# Variants of an antibody Fv against a DinB family protein

The target was a DinB family protein from Kickxellaceae, possibly a single domain of it.

Target sequence: MDAKLHSLFDSTADQLTELSKTISTLTDVKYTSESHALPGSTIGKHVRHILDHFSLLFSALAVDPHPTVSYSRRERNSFAQDSVAGGVASIEAMAQTARDLRDQPNAHSTDPITISDTMPGGNDEQFMSTLGRELWFCTHHMIHHNAIIASLMHEFGLHPPTQFAYAPSTIKHKPQ

Starting Fv, with VH and VL each numbered sequentially: VH: EVTLKESGPALVKPTQTLTLTCTFSGFSLNEALVGVGWIRQPPGKALEWLANIYWDDEKSYNPSLKNRLTISKDTSKNQVVLTMTNMDPVDTATYYCARIQFGLFDVWGQGTMVTVSS VL: DIQMTQSPSSLSASVGDRVTITCLASEDISYGLAWYQQKPGKAPKLLIYAVKVLQSGVPSRFSGSGSGTDYTLTISSLQPEDFATYYCQQFKSTPWTFGGGTKVEIK

Backbone model:
């Protein structure tokens, strides 16, 4: 495994662990409360969205080393969306899957991944990508959702950890 | 260090009400999503979940026993109390309390044996 | 209610053996599965949560796997301190339910 891919998996596992710690301070009521500013939005829904992306990528890799991945496909994980216990369990399992994949010797950041998605206008298109790029994308997708989660926590009178939702600073425990 | 300890009578007669107290230290039921649960184990048999209580006073009960169980807490004393009515010899078991964190029983008390006989 | 079916109910093994214990849920429990170890006369001890995440202080010879309804606890090289009864538990929905237990005995 190249150093870039190893670092991306480490960052993924670390950020998932931080998300788990952050939501573990919530009640189920706050976790499922709708935002005033973002109608229909709950912390639980953003957690499920994060998990869906990683689940789709990681499960595809388990079946095919050069998979086709569609992030528009949805799997319902109501356990993760509707309860803090479900969110914590799902995130911790995903973080461990990231560590398991990190420890596999055969993967390279340049390994091909095909992305299939529905474009504006309703047509399905395929795009060539790589494992490193897609893992980077899922991690940055998570950072964007973490920013929304932090905003929701502030709306509900809560204070997320100071490093939560920080893109580069969330990997500070790996400088050596 | 987190510890829990069960206390109550070792012997109860059929039809009587059992009252068990869980006294704990090293954590508080003021902490979000922290709870205490009760589990029993008849001699030589599997574990059976009884009831949970959480920091926000949310409670849940095993449906097969819900009419017999009451769970309550005293956060200032670090205690949780389980009451089970109409005891029967089949209720003879070791009774455990345990801390709940993220839906998991991560720390258990040593258990207390309760025998139900005439 | 989600029923947990654990097998085998007992097994005999020698130190160094690979041991596998199976737990079947009556419906999908996603990541809501834990494993406990109980030694005679002692309270259960949490080993594994969320299917495969080892609790702090648990040796790496323990591993969990599975998804959906089918779950497995594996001990890669059995040690003398591992002779115990093992329980799975689902915590996806109430009532929380345990498997019937698997007793691992010295052969």
């Amino acid at each position: 495994m190249d150093a870039k891919l190893h670092s991306l998996f480490d960052s993924t596992a670390d950020q998932l662990t931080e998300l788990s710690k952050t939501i573990s301070t919530l009640t189920d009521v706050k976790y499922t409360s709708e935002s005033h500013a973002l109608p229909g939005s709950t912390i639980g829904k953003h957690v499920r969205h994060i998990l869906d992306h990683f689940s789709l990528l990681f499960s595809a890799l388990a079946v095919d080393p050069h998979p086709t991945v569609s992030y528009s496909r949805r799997e319902r994980n109501s356990f993760a969306q509707d309860s803090v216990a479900g969110g914590v369990a799902s995130i911790e399992a995903m973080a461990q899957t990231a560590r398991d994949l990190r420890d596999q010797p055969n993967a390279h950041s340049t390994d091909p991944i095909t992305i299939s998605d529905t474009m504006p206008g309703g047509n399905d298109e395929q795009f060539m990508s790589t494992l490193g790029r897609e893992l980077w994308f899922c991690t940055h997708h998570m950072i964007h959702h973490n920013a929304i989660i932090a905003s929701l926590m502030h709306e509900f009178g809560l204070h997320p950890p100071t490093q939560f939702a920080y893109a580069p600073s969330t990997i500070k425990h790996k400088p050596q | 260090e987190v510890t829990l300890k069960e206390s109550g009578p070792a012997l109860v007669k059929p039809t009587q009400t059992l009252t068990l107290t869980c006294t704990f230290s090293g954590f508080s039921l003021n902490e979000a999503l922290v709870g205490v649960g009760w589990i029993r184990q008849p001699p030589g048999k599997a574990l059976e979940w009884l009831a949970n209580i959480y920091w926000d006073d949310e409670k849940s009960y095993n449906p097969s026993l819900k009419n017999r169980l009451t769970i309550s807490k005293d956060t200032s004393k670090n205690q949780v109390v389980l009451t089970m009515t109409n005891m029967d010899p089949v209720d003879t078991a070791t009774y455990y309390c345990a801390r709940i964190q993220f839906g998991l029983f991560d720390v258990w008390g040593q258990g207390t044996m309760v025998t139900v006989s005439s | 209610d989600i029923q947990m079916t654990q097998s085998p109910s007992s097994l005999s093994a020698s130190v160094g053996d690979r041991v596998t214990i199976t737990c079947l849920a009556s419906e999908d429990i996603s990541y809501g599965l834990a494993w406990y170890q109980q030694k005679p006369g002692k309270a259960p001890k949490l080993l594994i949560y969320a299917v495969k995440v080892l609790q702090s202080g648990v040796p790496s010879r323990f591993s969990g796997s599975g998804s959906g309804t089918d779950y497995t606890l594996t001990i890669s090289s059995l040690q003398p301190e591992d002779f115990a009864t093992y329980y799975c538990q689902q915590f996806k929905s109430t009532p929380w339910t345990f498997g019937g237990g698997t007793k691992v005995e010295i052969k």

All structures and binding outcomes described here were predicted by computation, and none was measured experimentally.

## Step 1: VL Lys52Thr/Lys92Met

With VL Lys52Thr/Lys92Met, the Fv was predicted to bind far more loosely than the starting design, which remained the baseline. VL Lys52, in CDR-L2, had formed a hydrogen bond to target Thr97 and a salt bridge with target Asp100. VL Lys92, in CDR-L3, had rested against target Phe79. The variant could not be placed reliably on the target. Threonine may have been too short to replace lysine, but the effects of the two changes could not be separated.

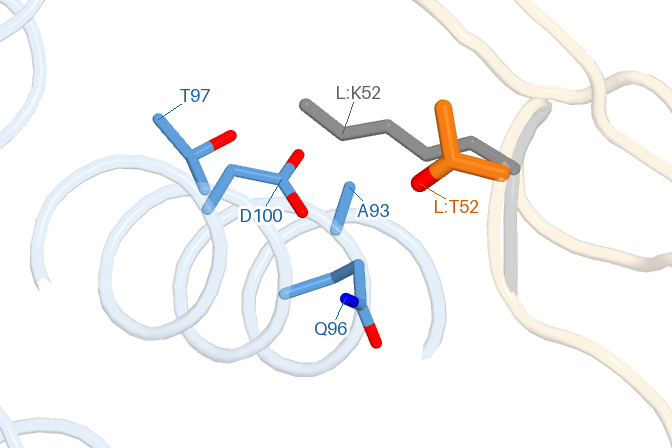
VL Lys52Thr laid onto the baseline pose near target Thr97 and Asp100, with the old side chain gray, the new one orange and target residues blue. Each close-up shows one of several predicted models, with close polar atoms joined by dashes; the text counts only contacts that most of the models share.

## Step 2: VL Tyr31Asp/Gly32Arg/Tyr49Leu

The effect of VL Tyr31Asp/Gly32Arg/Tyr49Leu was to reduce predicted binding sharply, and the baseline was kept. In CDR-L1, VL Tyr31 had covered target Ala89, Ser90 and Ala93, while VL Gly32 had grazed target Phe79. The framework residue VL Tyr49 had lain against target Glu92. No dependable binding geometry emerged for the variant. Placing charges against a largely nonpolar patch was a plausible cause, although no change was tested alone.

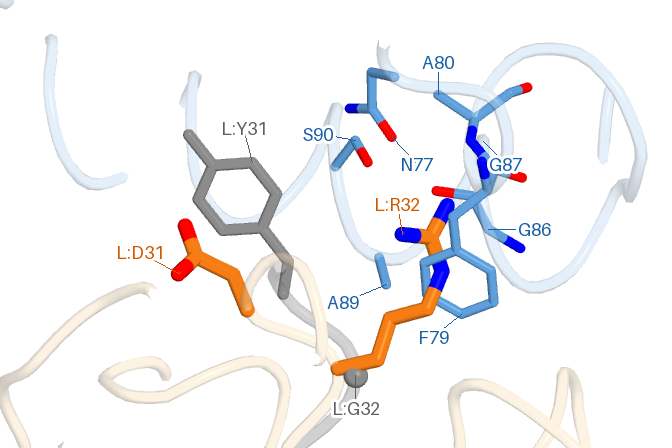
VL Tyr31Asp/Gly32Arg laid onto the baseline pose near target Phe79, Ala89 and Ser90.

## Step 3: VH Phe102Val

The VH Phe102Val variant probably bound better, according to the prediction, and became the baseline. At this CDR-H3 position, phenylalanine had contacted target Ser24 and Val88. Valine kept the Val88 contact and exchanged Ser24 for target Ala85, while VH Leu33 gained a contact with target Thr25. A compact aliphatic side chain may have fitted these small hydrophobic helix residues better than a rigid ring.

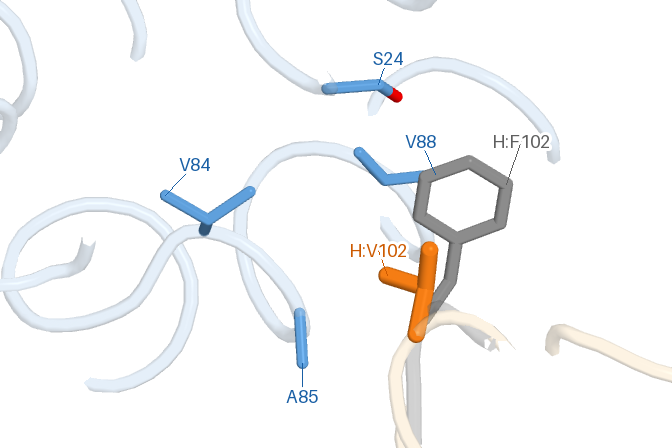
VH Phe102Val with target Ser24, Val84, Ala85 and Val88.

## Step 4: VL Val53Lys

The VL Val53Lys variant's predicted engagement with the target fell steeply, so the change was dropped. VL Val53, in CDR-L2, had sat against target Glu92. Although lysine might seem a natural partner for glutamate, the variant had no trustworthy pose. Valine may have supplied close nonpolar packing that a long, charged side chain could not reproduce.

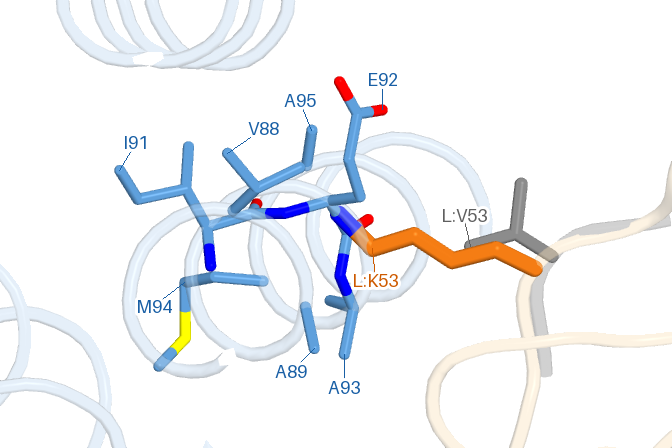
VL Val53Lys laid onto the baseline pose near target Ala89, Glu92 and Ala93.

## Step 5: VH Trp55Ser/Ser60Lys

With VH Trp55Ser/Ser60Lys, the Fv was predicted to bind more tightly, and both CDR-H2 changes were carried forward. VH Trp55 had leaned on target Thr27, whereas serine made no persistent contact. Neither residue at VH position 60 engaged the target steadily. Elsewhere, VH Leu33 shifted from target Thr25 to Val84. These contacts did not explain the gain.

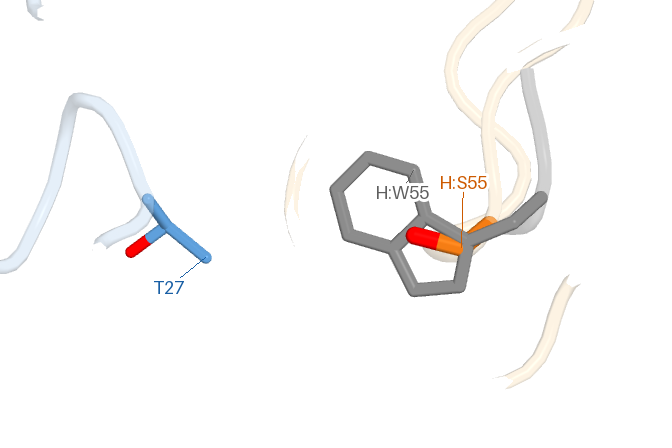
VH Trp55Ser with target Thr27.

## Step 6: VH Leu33Gly and VL Ile29Val

The effect of VH Leu33Gly with VL Ile29Val was to boost predicted binding, and both joined the baseline. VH Leu33, in CDR-H1, had contacted target Leu26 and Val84, while glycine only brushed target Ser24 and Thr25. VL position 29, in CDR-L1, stayed at the margin of target Phe79. VH Lys60 gained a salt bridge with target Asp28, and VL Lys52 lost its bridge with target Asp100. Removing the leucine may have let VH settle nearer the target loop around Thr27, but neither change was isolated.

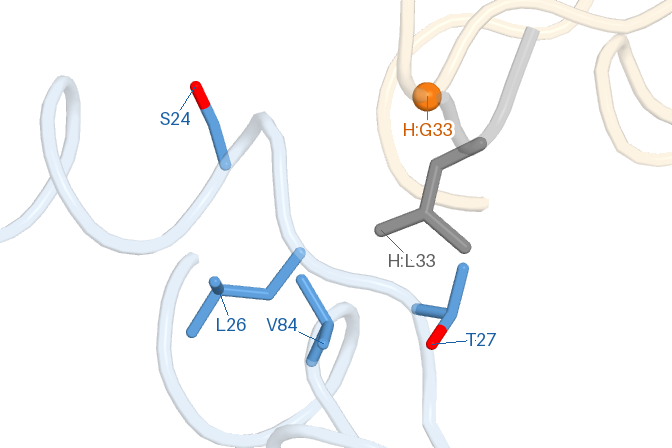
VH Leu33Gly with target Ser24, Leu26, Thr27 and Val84.

## Step 7: VL Val29Ile/Phe91Ile/Lys92Trp

The VL Val29Ile/Phe91Ile/Lys92Trp variant was expected to bind much worse and was set aside. VL Phe91, in CDR-L3, had spanned target Phe79, Ala85 and Ala89, but isoleucine scarcely reached Ala85. VL Trp92 retained the lysine's contact with target Phe79, and VL Ile29 remained peripheral. Loss of the aromatic ring over this hydrophobic patch seemed the likeliest cause, though the bulky tryptophan could also have contributed.

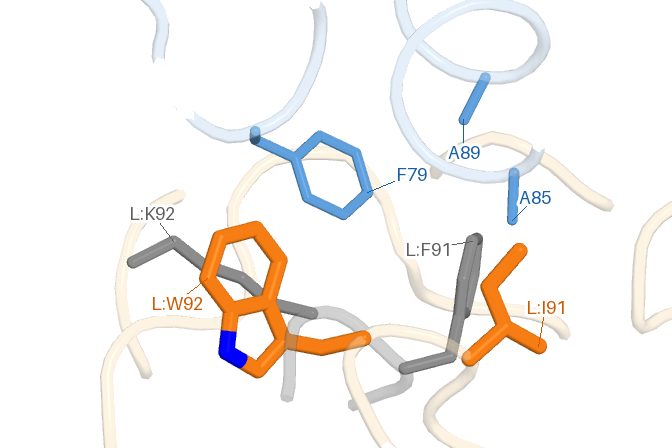
VL Phe91Ile/Lys92Trp with target Phe79, Ala85 and Ala89.

## Step 8: VL Tyr31Asn/Phe91Ala

The VL Tyr31Asn/Phe91Ala variant's modelled engagement faded severely, leaving the baseline unchanged. Together, the two rings had covered target Phe79, Ala85, Ala89, Ser90 and Ala93. With the smaller residues, no reliable complex was obtained. An alanine-rich helix face offers little relief of its own, so it probably depended on nonpolar bulk from the binder.

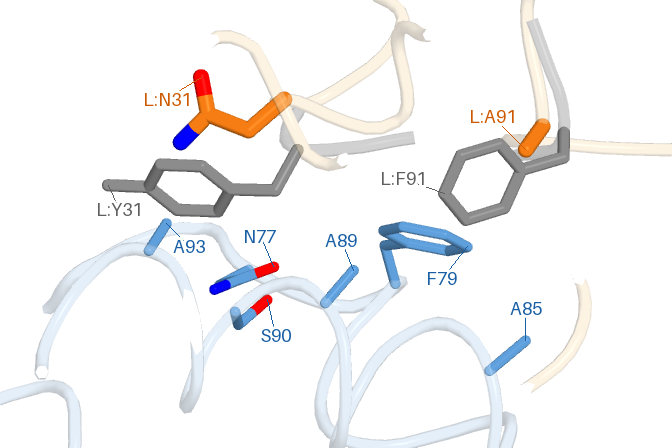
VL Tyr31Asn/Phe91Ala laid onto the baseline pose near target Phe79, Ala85, Ala89 and Ala93.

## Step 9: VL Gly32Arg/Lys52Tyr

With VL Gly32Arg/Lys52Tyr, the Fv was predicted to bind far more loosely, and neither change was kept. VL Gly32 had lain at the edge of target Phe79. VL Lys52 had run along target Ala93 and Gln96 and hydrogen-bonded to Thr97. The variant's position on the target was uncertain. As in step 2, arginine may have crowded a space suited to glycine, although it again came with another change.

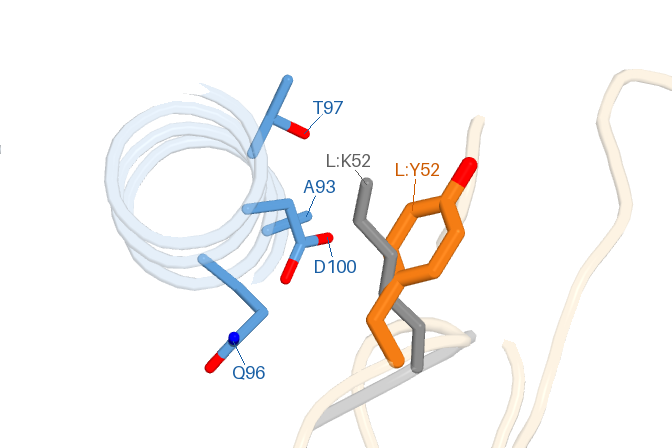
VL Lys52Tyr laid onto the baseline pose near target Ala93, Gln96, Thr97 and Asp100.

## Step 10: VH Ser55Trp/Val102Met/Gly103Tyr

The effect of VH Ser55Trp/Val102Met/Gly103Tyr was to strengthen predicted binding, and the variant became the baseline. The restored VH Trp55 lay across target Thr25, Leu26 and Thr27, where serine had made no lasting contact. VH Val102 had by then contacted target Ser24, Val84, Ala85 and Val88. Methionine kept Val88 and extended to target Ser20 and Glu92.

VH Gly103 had only skimmed target Ala85, whereas tyrosine packed against target Val84 and Ala85 and hydrogen-bonded to the backbone of Leu26. VL Tyr49 also gained a hydrogen bond to target Glu92, while VH Asp56 lost contact with target Thr27. The larger side chains appeared to fill the interface jointly, and none could be credited alone.

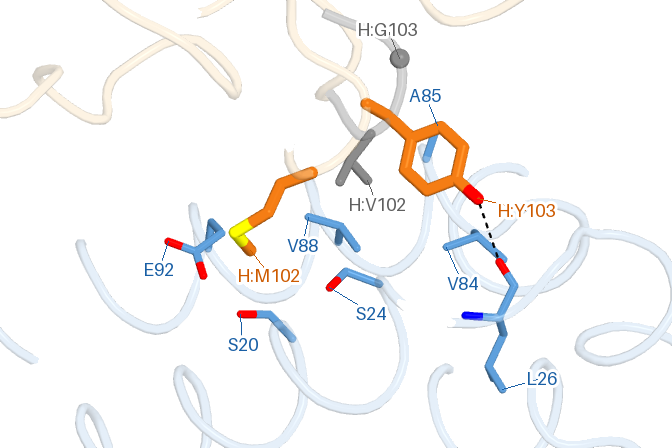
VH Val102Met/Gly103Tyr with target Ser20, Leu26, Val84, Ala85, Val88 and Glu92.

## Step 11: VH Asp106Ser and VL Val53Lys

The variant combining VH Asp106Ser and VL Val53Lys was computed to bind much worse and was not retained. VH position 106, in CDR-H3, had no stable target contact with either residue. VL Lys53 gave up the valine's packing against target Glu92 and came close to the positively charged target Arg99. VL Tyr49 lost its hydrogen bond to Glu92. VL Lys52 left target Ala93 and regained its salt bridge with Asp100, and VL Phe91 regained target Ala85. Charge repulsion was a reasonable explanation, and would also fit step 4.

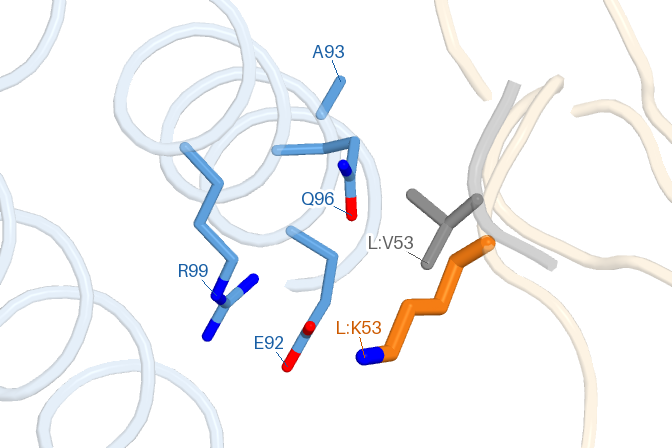
VL Val53Lys with target Glu92, Ala93, Gln96 and Arg99.

## Step 12: VH Met102Phe and VL Tyr49His/Lys52Tyr

With VH Met102Phe and VL Tyr49His/Lys52Tyr, predicted engagement weakened, and the baseline stood. VH Phe102 contacted target Ser24 and Val88 but lacked methionine's reach to Ser20 and Glu92. VL His49 stayed against target Glu92 without the hydrogen bond. VL Tyr52 preserved the lysine's contacts and added a hydrogen bond to the backbone of target Ala93. The cost may therefore have arisen at VH position 102, in keeping with step 3, or at VL position 49.

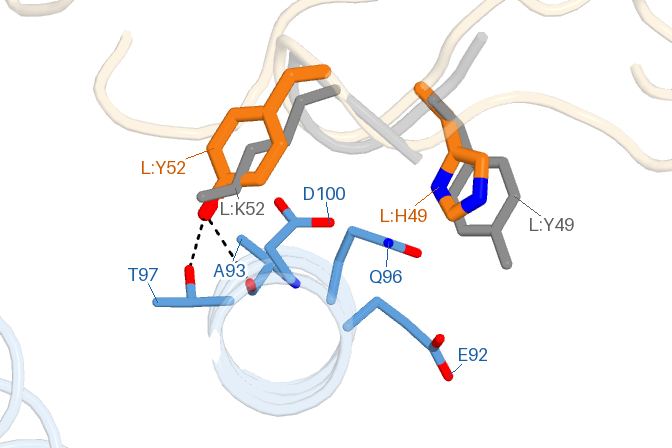
VL Tyr49His/Lys52Tyr with target Glu92, Ala93, Gln96 and Thr97.

## Step 13: VH Met102Thr and VL Tyr31Val

With VH Met102Thr and VL Tyr31Val, the Fv was predicted to bind much like the baseline, which was kept. VL Val31 held the tyrosine's contacts with target Ala89, Ser90 and Ala93 and added Phe79, suggesting that a ring was not essential there. VH Thr102 traded the methionine's contacts for target Val84. VH Tyr103 lost Val84 and its hydrogen bond to target Leu26, but gained target Val88 and Ala89. VH Lys60 lost its salt bridge, and VH Asp56 regained target Thr27. Gains and losses apparently balanced.

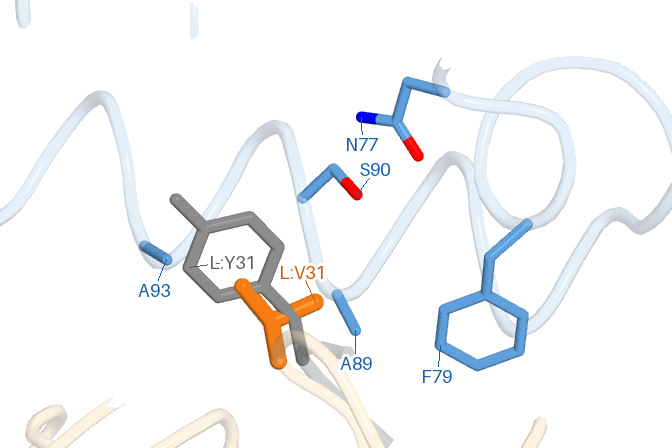
VL Tyr31Val with target Phe79, Ala89, Ser90 and Ala93.

## Step 14: VH Tyr103Ala and VL Lys52Leu

VH Tyr103Ala with VL Lys52Leu left predicted binding about as it was, and the changes were not adopted. VH Ala103 kept only the contact with target Ala85. VL Leu52 still lay along target Ala93 and Gln96 but could not hydrogen-bond to Thr97. The bond from VL Tyr49 to target Glu92 also disappeared. These hydrogen bonds may have added little, since polar groups must give up water to form them.

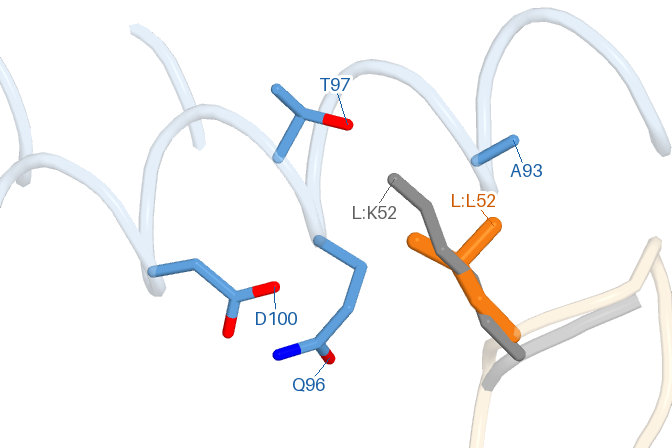
VL Lys52Leu with target Ala93, Gln96, Thr97 and Asp100.

## The highest-ranked design

The step 10 variant ranked highest, with a confidently modelled interface and far better predicted binding than the starting Fv. It differed from the start by VH Leu33Gly/Ser60Lys/Phe102Met/Gly103Tyr and VL Ile29Val.

Final sequence: VH: EVTLKESGPALVKPTQTLTLTCTFSGFSLNEAGVGVGWIRQPPGKALEWLANIYWDDEKKYNPSLKNRLTISKDTSKNQVVLTMTNMDPVDTATYYCARIQMYLFDVWGQGTMVTVSS VL: DIQMTQSPSSLSASVGDRVTITCLASEDVSYGLAWYQQKPGKAPKLLIYAVKVLQSGVPSRFSGSGSGTDYTLTISSLQPEDFATYYCQQFKSTPWTFGGGTKVEIK

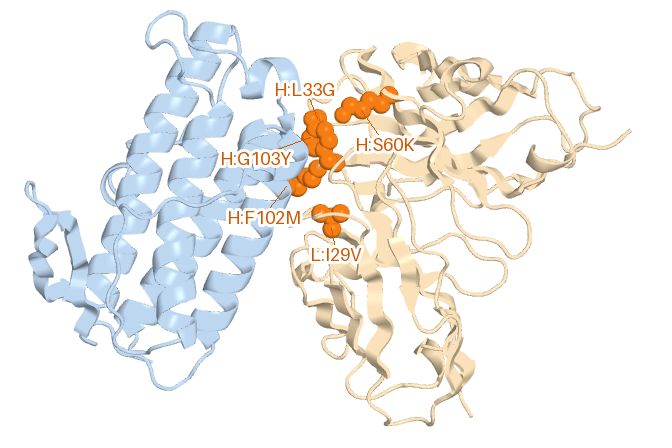
The whole final complex, with the target pale blue, the binder pale orange and side chains that differ from the start as orange spheres.

## What the predictions favored

The predictions favored nonpolar VL coverage of target Phe79 and the helix face from Ala85 to Ala93. The preferred arrangement had phenylalanine at VL position 91, tyrosine or valine at VL position 31, and VL Tyr49 and Val53 against target Glu92. At VL position 52, lysine or leucine along target Ala93 and Gln96 appeared sufficient, without a salt bridge to Asp100.

In VH, they favored a non-aromatic residue such as valine or methionine at position 102, facing target Val88. The best combination also had VH Gly33, with VH Trp55 over target Thr25 to Thr27 and VH Lys60 paired with target Asp28. VH Tyr103 covered target Val84 and Ala85, though alanine was tolerated in one combination.

The clearest features to avoid were lysine at VL position 53, near target Arg99, and phenylalanine at VH position 102, each supported by a single-change comparison. Combined changes also argued against arginine at VL position 32, small polar residues at VL position 31, and replacing VL Phe91 or Lys92.